# Reading a minibinder interface on a retrotransposon gag domain-containing protein

The target is a retrotransposon gag domain-containing protein from the wild rice Oryza meyeriana var. granulata; the sequence used may be a single domain of it.

Target sequence: MRMMMQQLQNQQQQPPPQLQGPVHALPPQSKMFEFLRTKPPIFKGLDTPLDAEDWMRTMECKLEITQCTDREKVRFTVQQLEGAALDWYENLKGGLDDPEALTFEEFRTAF

The binding site combines helical residues, including M32, F33, L36, R37, Q79 and Q80, with loop residues such as H24 to P28, K39, P40, I42 and L81 to G83. The binder is a 71-residue minibinder that presents mainly its second and fourth helices to this surface.

Starting design: SPPVLSPEQIRRKVRSQALDSYGPLFVLAEEARNPENRPALRAALEELIRRTKSEKFRRYYERLLEELRAQ

Every structure and binding effect here is a computational prediction, with no experimental measurement behind it. Each variant carries one substitution and is compared with the parent sequence, meaning the best design up to that point.

## E to S at position 30

Binder E30, in helix 2, only grazes target R37. What happens when a small, neutral serine replaces it?

Prediction: The variant is predicted to bind worse and is not kept. It has no reliable pose, so losing a weak attraction to the arginine is only a possible explanation.

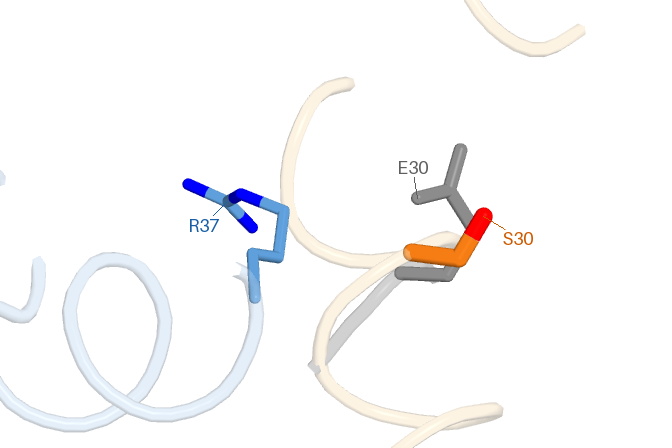
E to S at position 30 near target R37, with the old side chain gray, the new one orange and target residues blue. Here and below, any dashes link polar atoms that lie close in one sampled model; a bond that most other predictions lack is treated as absent in the text.

## A to Y at position 32

Binder A32, in helix 2, rests against target F33 and hydrogen bonds through its backbone to target Q29. How does a much larger side chain fare here?

Prediction: Predicted affinity is higher, and Y32 joins the parent sequence. The tyrosine packs against target S30 and F33 and hydrogen bonds to the S30 backbone. Its added reach probably outweighs the contacts that binder A29 loses with target F33 and R37.

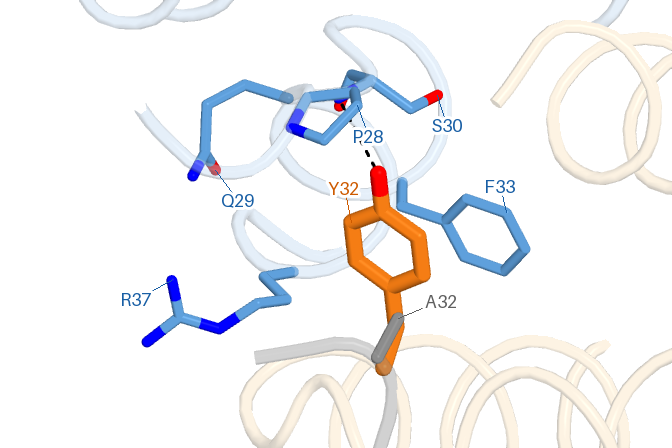
A to Y at position 32, with target P28, Q29, S30, F33 and R37.

## Y to M at position 32

Binder Y32 now lies against target S30 and F33, with a hydrogen bond to the S30 backbone. Can flexible methionine do the same job?

Prediction: This variant is predicted to bind far worse, so Y32 stays. No dependable pose emerges, but the results with alanine and methionine suggest that the ring, its hydroxyl or both matter.

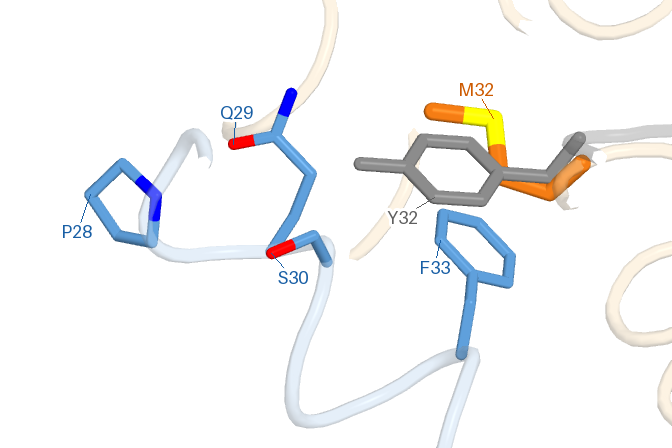
Y to M at position 32, with target P28, Q29, S30 and F33.

## E to R at position 67

Binder E67, in helix 4, hydrogen bonds to target S30 and packs against S30 and M32. What does reversing its charge do?

Prediction: Predicted affinity is much lower, and the substitution is dropped. The pose is uncertain. Arginine may be poorly suited to the S30 bond, and it could also be repelled by nearby target K31 and R75.

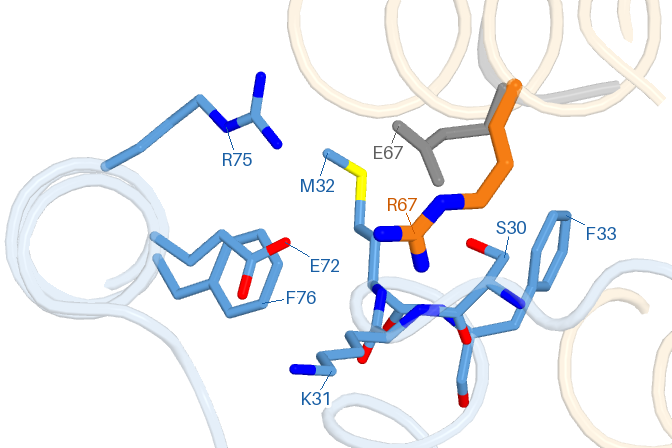
E to R at position 67, overlaid on the parent's pose, with target S30, K31, M32 and R75.

## E to Y at position 67

The same glutamate, with its contacts to target S30 and M32, now gives way to tyrosine. How does an uncharged ring compare?

Prediction: The variant is predicted to bind worse, and E67 remains. Tyrosine still touches target M32 but loses S30, and the binder shifts, breaking the bond from its Y32 to the S30 backbone. Both replacements suggest that glutamate helps position the binder in this parent.

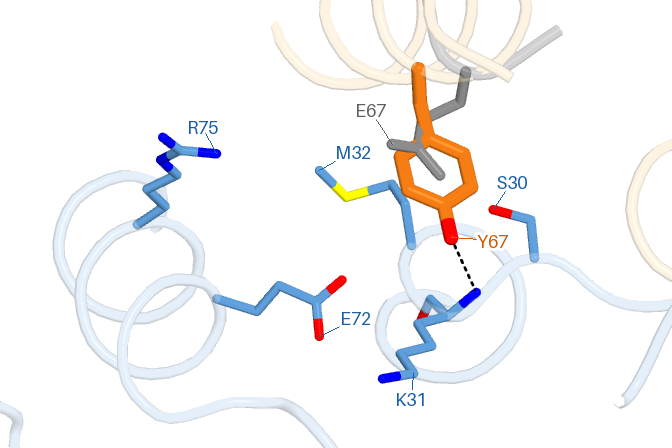
E to Y at position 67, with target S30, K31, M32, E72 and R75.

## K to V at position 56

Binder K56, in helix 4, packs against target E82, forms a salt bridge with it and hydrogen bonds to the target Q79 backbone. What follows from trading these for a short hydrophobic side chain?

Prediction: The variant is predicted to bind better, and V56 is carried forward. Valine packs against target I42, Q80 and E82. The binder repositions, and its Y22 leaves I42 to meet target L36 and K39 and hydrogen bond to the P40 backbone. Exposed salt bridges compete with water, so this new fit plausibly offers more.

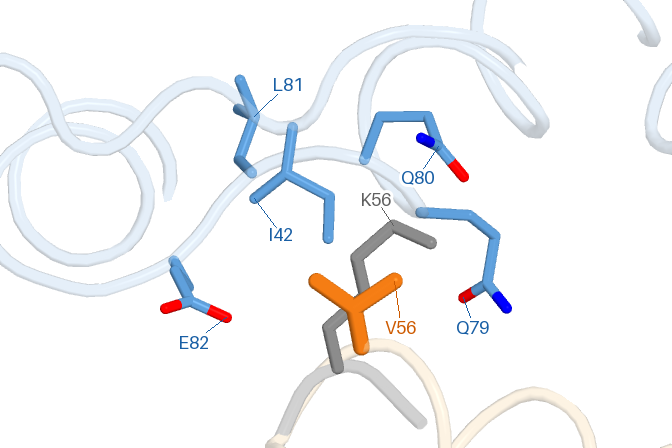
K to V at position 56, with the old binder overlaid on the new pose beside target I42, Q79, Q80 and E82.

## F to D at position 26

Binder F26, in helix 2, leans on target R37 and K39. Both are positively charged, so how does aspartate fare?

Prediction: Predicted affinity is far lower, and F26 is retained. The variant cannot be placed with confidence. Arginine and lysine have long hydrocarbon stems, which a ring probably covers better than a short acid can.

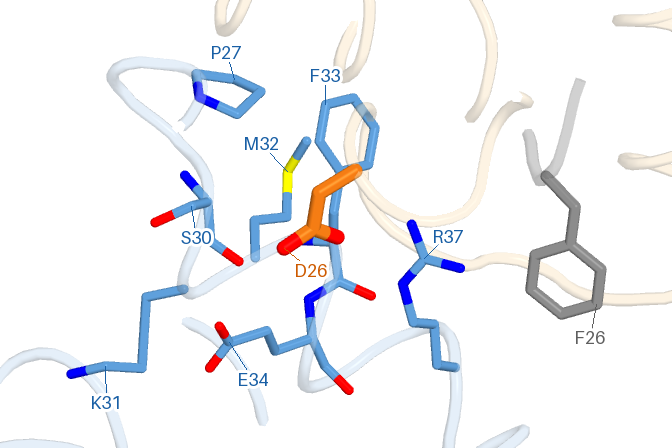
F to D at position 26, overlaid on the parent's pose, with target M32, F33, E34 and R37.

## E to K at position 55

Binder E55, in helix 4, makes only glancing contact with target E82 and L86. What happens with a positive charge near that target glutamate?

Prediction: The variant is predicted to bind much worse and is set aside. Lysine finds no lasting partner, and binder V56 loses contact with target Q80. These modest changes do not explain so large a drop.

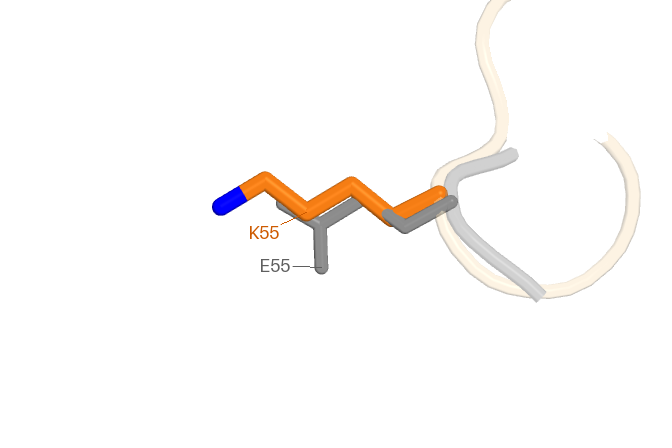
E to K at position 55, with the old binder overlaid on the new pose and no target residue near enough to draw.

## R to V at position 33

Binder R33, in helix 2, has no persistent target contact in the current parent. Does it matter if valine takes its place?

Prediction: Predicted affinity is much lower, so R33 stays. Valine touches target R37, but the binder moves and its Y22 loses target L36, K39 and P40. That rearrangement probably costs more than the new contact provides.

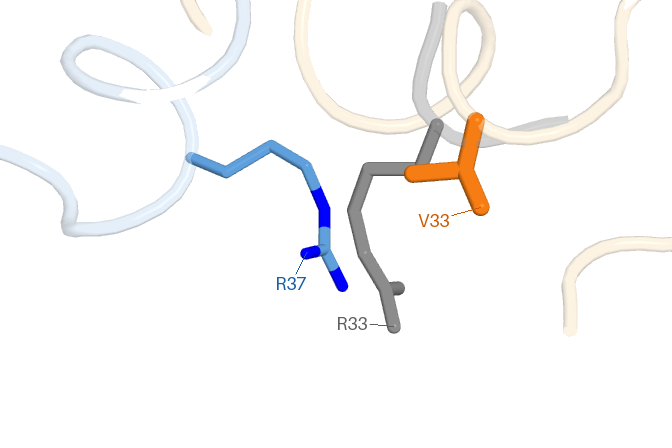
R to V at position 33, with the old binder overlaid on the new pose beside target R37.

## F to Y at position 26

Binder F26 packs against target R37 and K39. What does adding a hydroxyl to its ring do?

Prediction: This variant is predicted to bind worse and is not adopted. Tyrosine keeps K39 but loses R37, and in the shifted pose binder Y22 gives up target L36, K39 and the P40 backbone bond. Together with the aspartate result, this suggests a preference for a nonpolar ring.

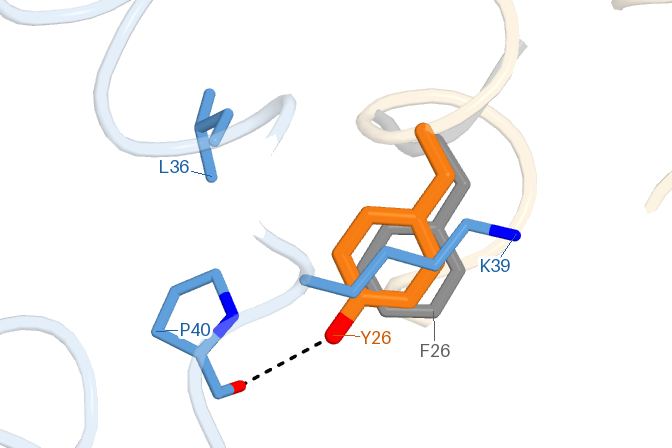
F to Y at position 26, with the old binder overlaid on the new pose beside target L36, K39 and P40.

## R to F at position 33

Binder R33 still has no regular partner on the target. How does a broad aromatic side chain perform there?

Prediction: Predicted affinity is lower, and the parent sequence is unchanged. Phenylalanine reaches target Q29, F33, E34 and R37, yet the binder shifts and its Y22 again loses target L36, K39 and the P40 bond. Both hydrophobic replacements appear to gain local contact at the expense of the overall fit.

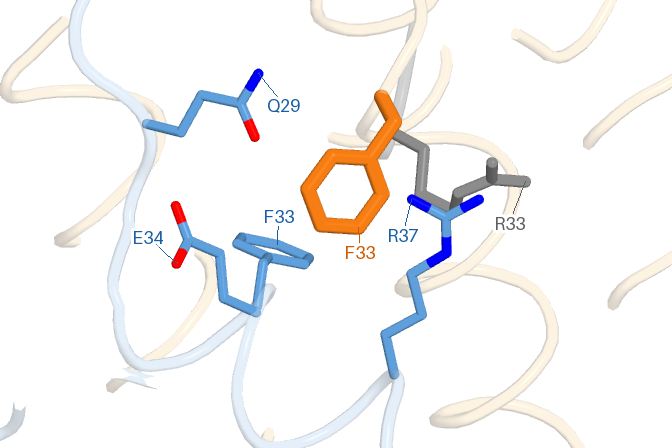
R to F at position 33, with the old binder overlaid on the new pose beside target Q29, F33, E34 and R37.

## Y to F at position 60

Binder Y60, in helix 4, packs against target M32, L36, Q79 and Q80 and hydrogen bonds to Q80. What is the effect of removing just its hydroxyl?

Prediction: The variant is predicted to bind far worse, so Y60 is kept. The ring still meets target M32, L36 and Q79, but both interactions with Q80 disappear. The hydroxyl therefore looks like an important anchor.

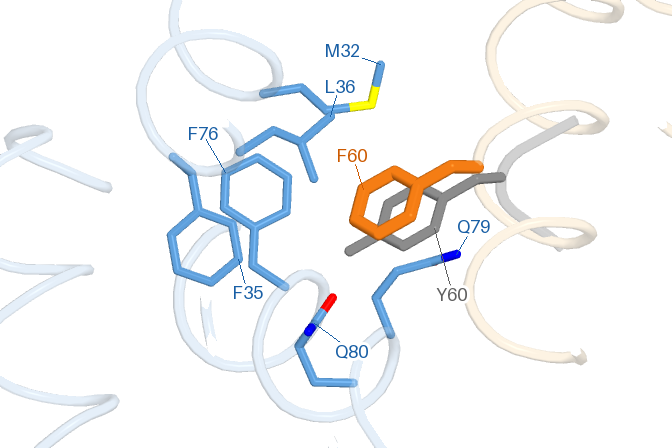
Y to F at position 60, with target M32, L36, Q79 and Q80.

## Y to E at position 60

Binder Y60 spans hydrophobic target M32 and L36 and polar Q79 and Q80. Can glutamate, which accepts hydrogen bonds, stand in for it?

Prediction: Predicted affinity is far lower, and the variant is discarded. With no trustworthy pose, the reason is tentative, but a charge probably suits M32 and L36 poorly. The position seems to need both ring and hydroxyl.

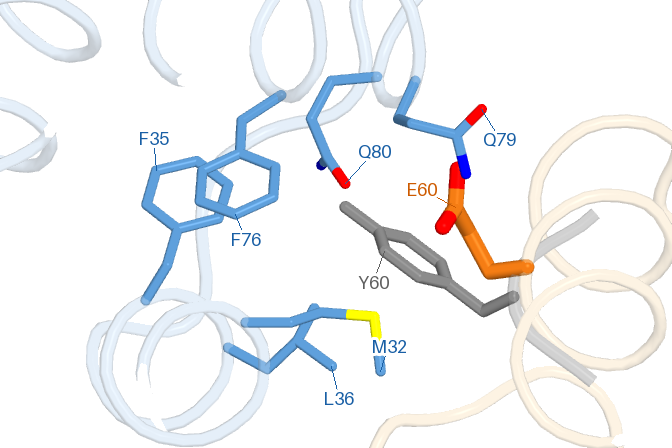
Y to E at position 60, overlaid on the parent's pose, with target M32, L36, Q79 and Q80.

## R to I at position 38

Binder R38, in helix 3, just brushes target P27. What does hydrophobic isoleucine do beside this proline?

Prediction: The variant is predicted to bind worse, and R38 remains. Isoleucine makes no stable target contact, while binder Y22 loses its packing on target K39 and P40. The effect seems indirect, and its cause is unclear.

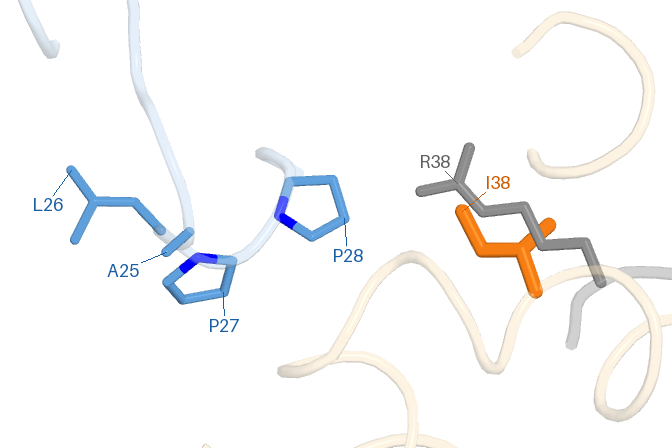
R to I at position 38, with target A25, L26, P27 and P28.

## F to H at position 57

Binder F57, in helix 4, lightly touches target I42. How does a smaller, more polar ring compare?

Prediction: Predicted affinity is lower, so F57 stays. Histidine holds no consistent target contact, and the pose changes, moving binder Y22 from target L36 and K39 toward I42 and E82. Phenylalanine may help support the parent's arrangement.

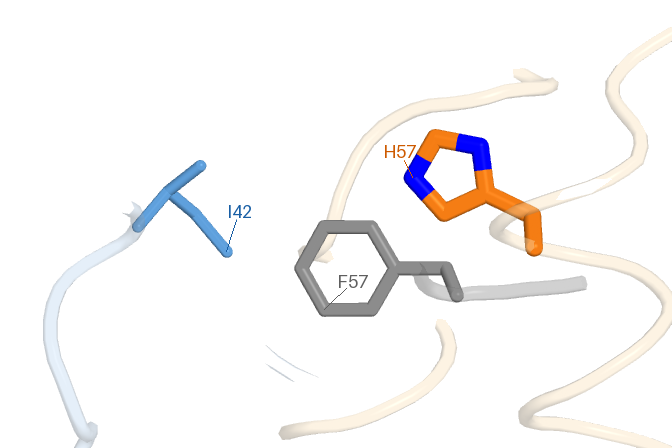
F to H at position 57, with target I42.

## L to Y at position 64

Binder L64, in helix 4, sits against target Q29 and F33. What happens when bulkier tyrosine occupies this spot?

Prediction: The variant is predicted to bind much worse and is not carried forward. Tyrosine packs against target M32, F33 and L36, but the binder is displaced, and its Y22 loses target L36, K39 and a hydrogen bond to Q80. The ring may be too large for the parent's fit.

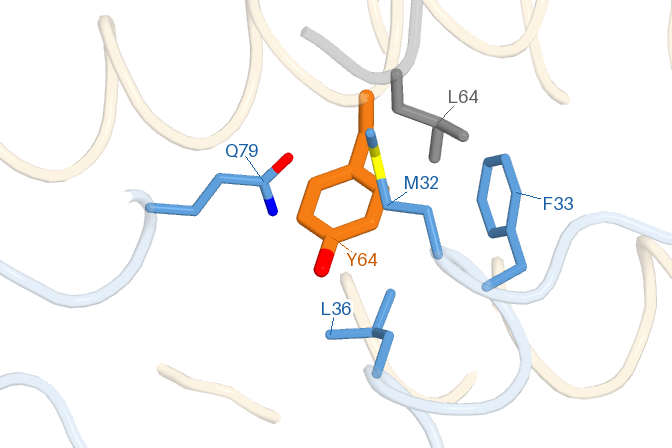
L to Y at position 64, with the old binder overlaid on the new pose beside target M32, F33, L36 and Q79.

## R to A at position 59

Binder R59, in helix 4, hydrogen bonds to the backbone of target Q79 and L81. What does trimming it to alanine do?

Prediction: Predicted affinity is much lower, and R59 is retained. Alanine scarcely reaches Q79 and cannot supply either bond. Arginine's ability to donate to several backbone carbonyls at once is the likely difference.

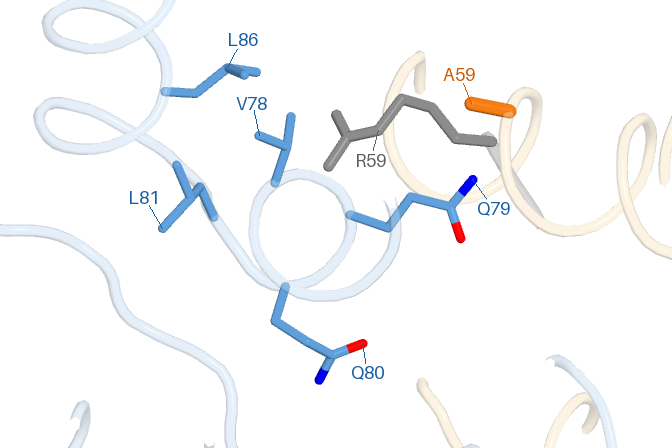
R to A at position 59, with target V78, Q79, Q80, L81 and L86.

## R to Q at position 59

Glutamine, like arginine, can donate hydrogen bonds. Can it take over the links from binder R59 to the target Q79 and L81 backbone?

Prediction: This variant is predicted to bind worse, so the parent stands. Glutamine bonds to Q79 but not L81, and the pose shifts, bringing binder S54 and E55 to target E82. Partial bonding may explain why it suffers less than alanine.

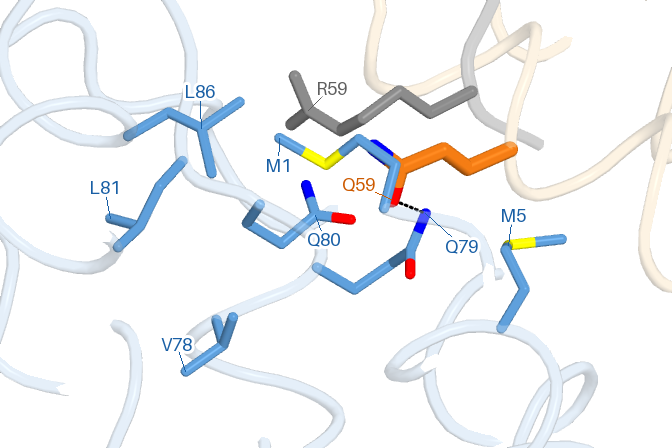
R to Q at position 59, with target V78, Q79, Q80, L81 and L86.

## R to L at position 63

Binder R63, in helix 4, packs against target R75, placing two positive charges close together. How does leucine fare instead?

Prediction: Predicted affinity is higher, and L63 is kept. Leucine packs against target M32, probably combining relief from repulsion with a better hydrophobic match. Binder S54 and E55 gain hydrogen bonds to target E82, while binder Y32 leaves target Q29 and F33. The Q59 variant shares these changes, so they are unlikely to explain the gain alone.

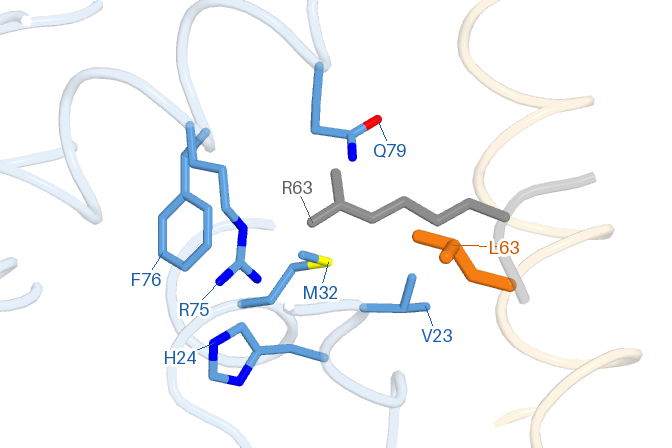
R to L at position 63, with target M32, R75, F76 and Q79.

## The resulting design

The best design combines A to Y at position 32, K to V at position 56 and R to L at position 63. It is predicted to bind far better than the start, and its interface is modelled with confidence.

Final sequence: SPPVLSPEQIRRKVRSQALDSYGPLFVLAEEYRNPENRPALRAALEELIRRTKSEVFRRYYELLLEELRAQ

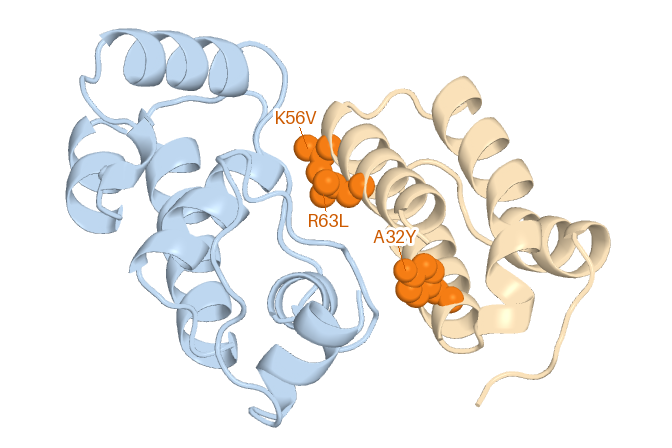
The final complex, with the target pale blue, the binder pale orange and the side chains that differ from the start as orange spheres.

## What this target wants from a binder

On binder helix 2, the predictions favor aromatic side chains. Y22 meets target L36, K39 and P40 and hydrogen bonds to the P40 backbone and Q80. It is never substituted, but many variants with lower predicted affinity disturb it. Nonpolar F26 covers target F33, L36, R37 and K39, while Y32 ends up against target P27 and P28.

On helix 4, they favor compact hydrophobic residues beside precise hydrogen bonds. Binder V56 fits against target I42, Q80 and E82, F57 against I42, and L63 against M32. Binder Y60 supplies a ring for target M32 and L36 and a hydroxyl for Q80, and R59 reaches the target Q79 and L81 backbone.

The predictions disfavor acids at binder positions 26 and 60, positive charges at 55, 63 and 67, a bulky ring at 64 and hydrophobic replacements at 33 and 38. Even a residue that hardly touches the target can matter, and extra local contact tends not to pay when it pulls the rest of the interface out of place.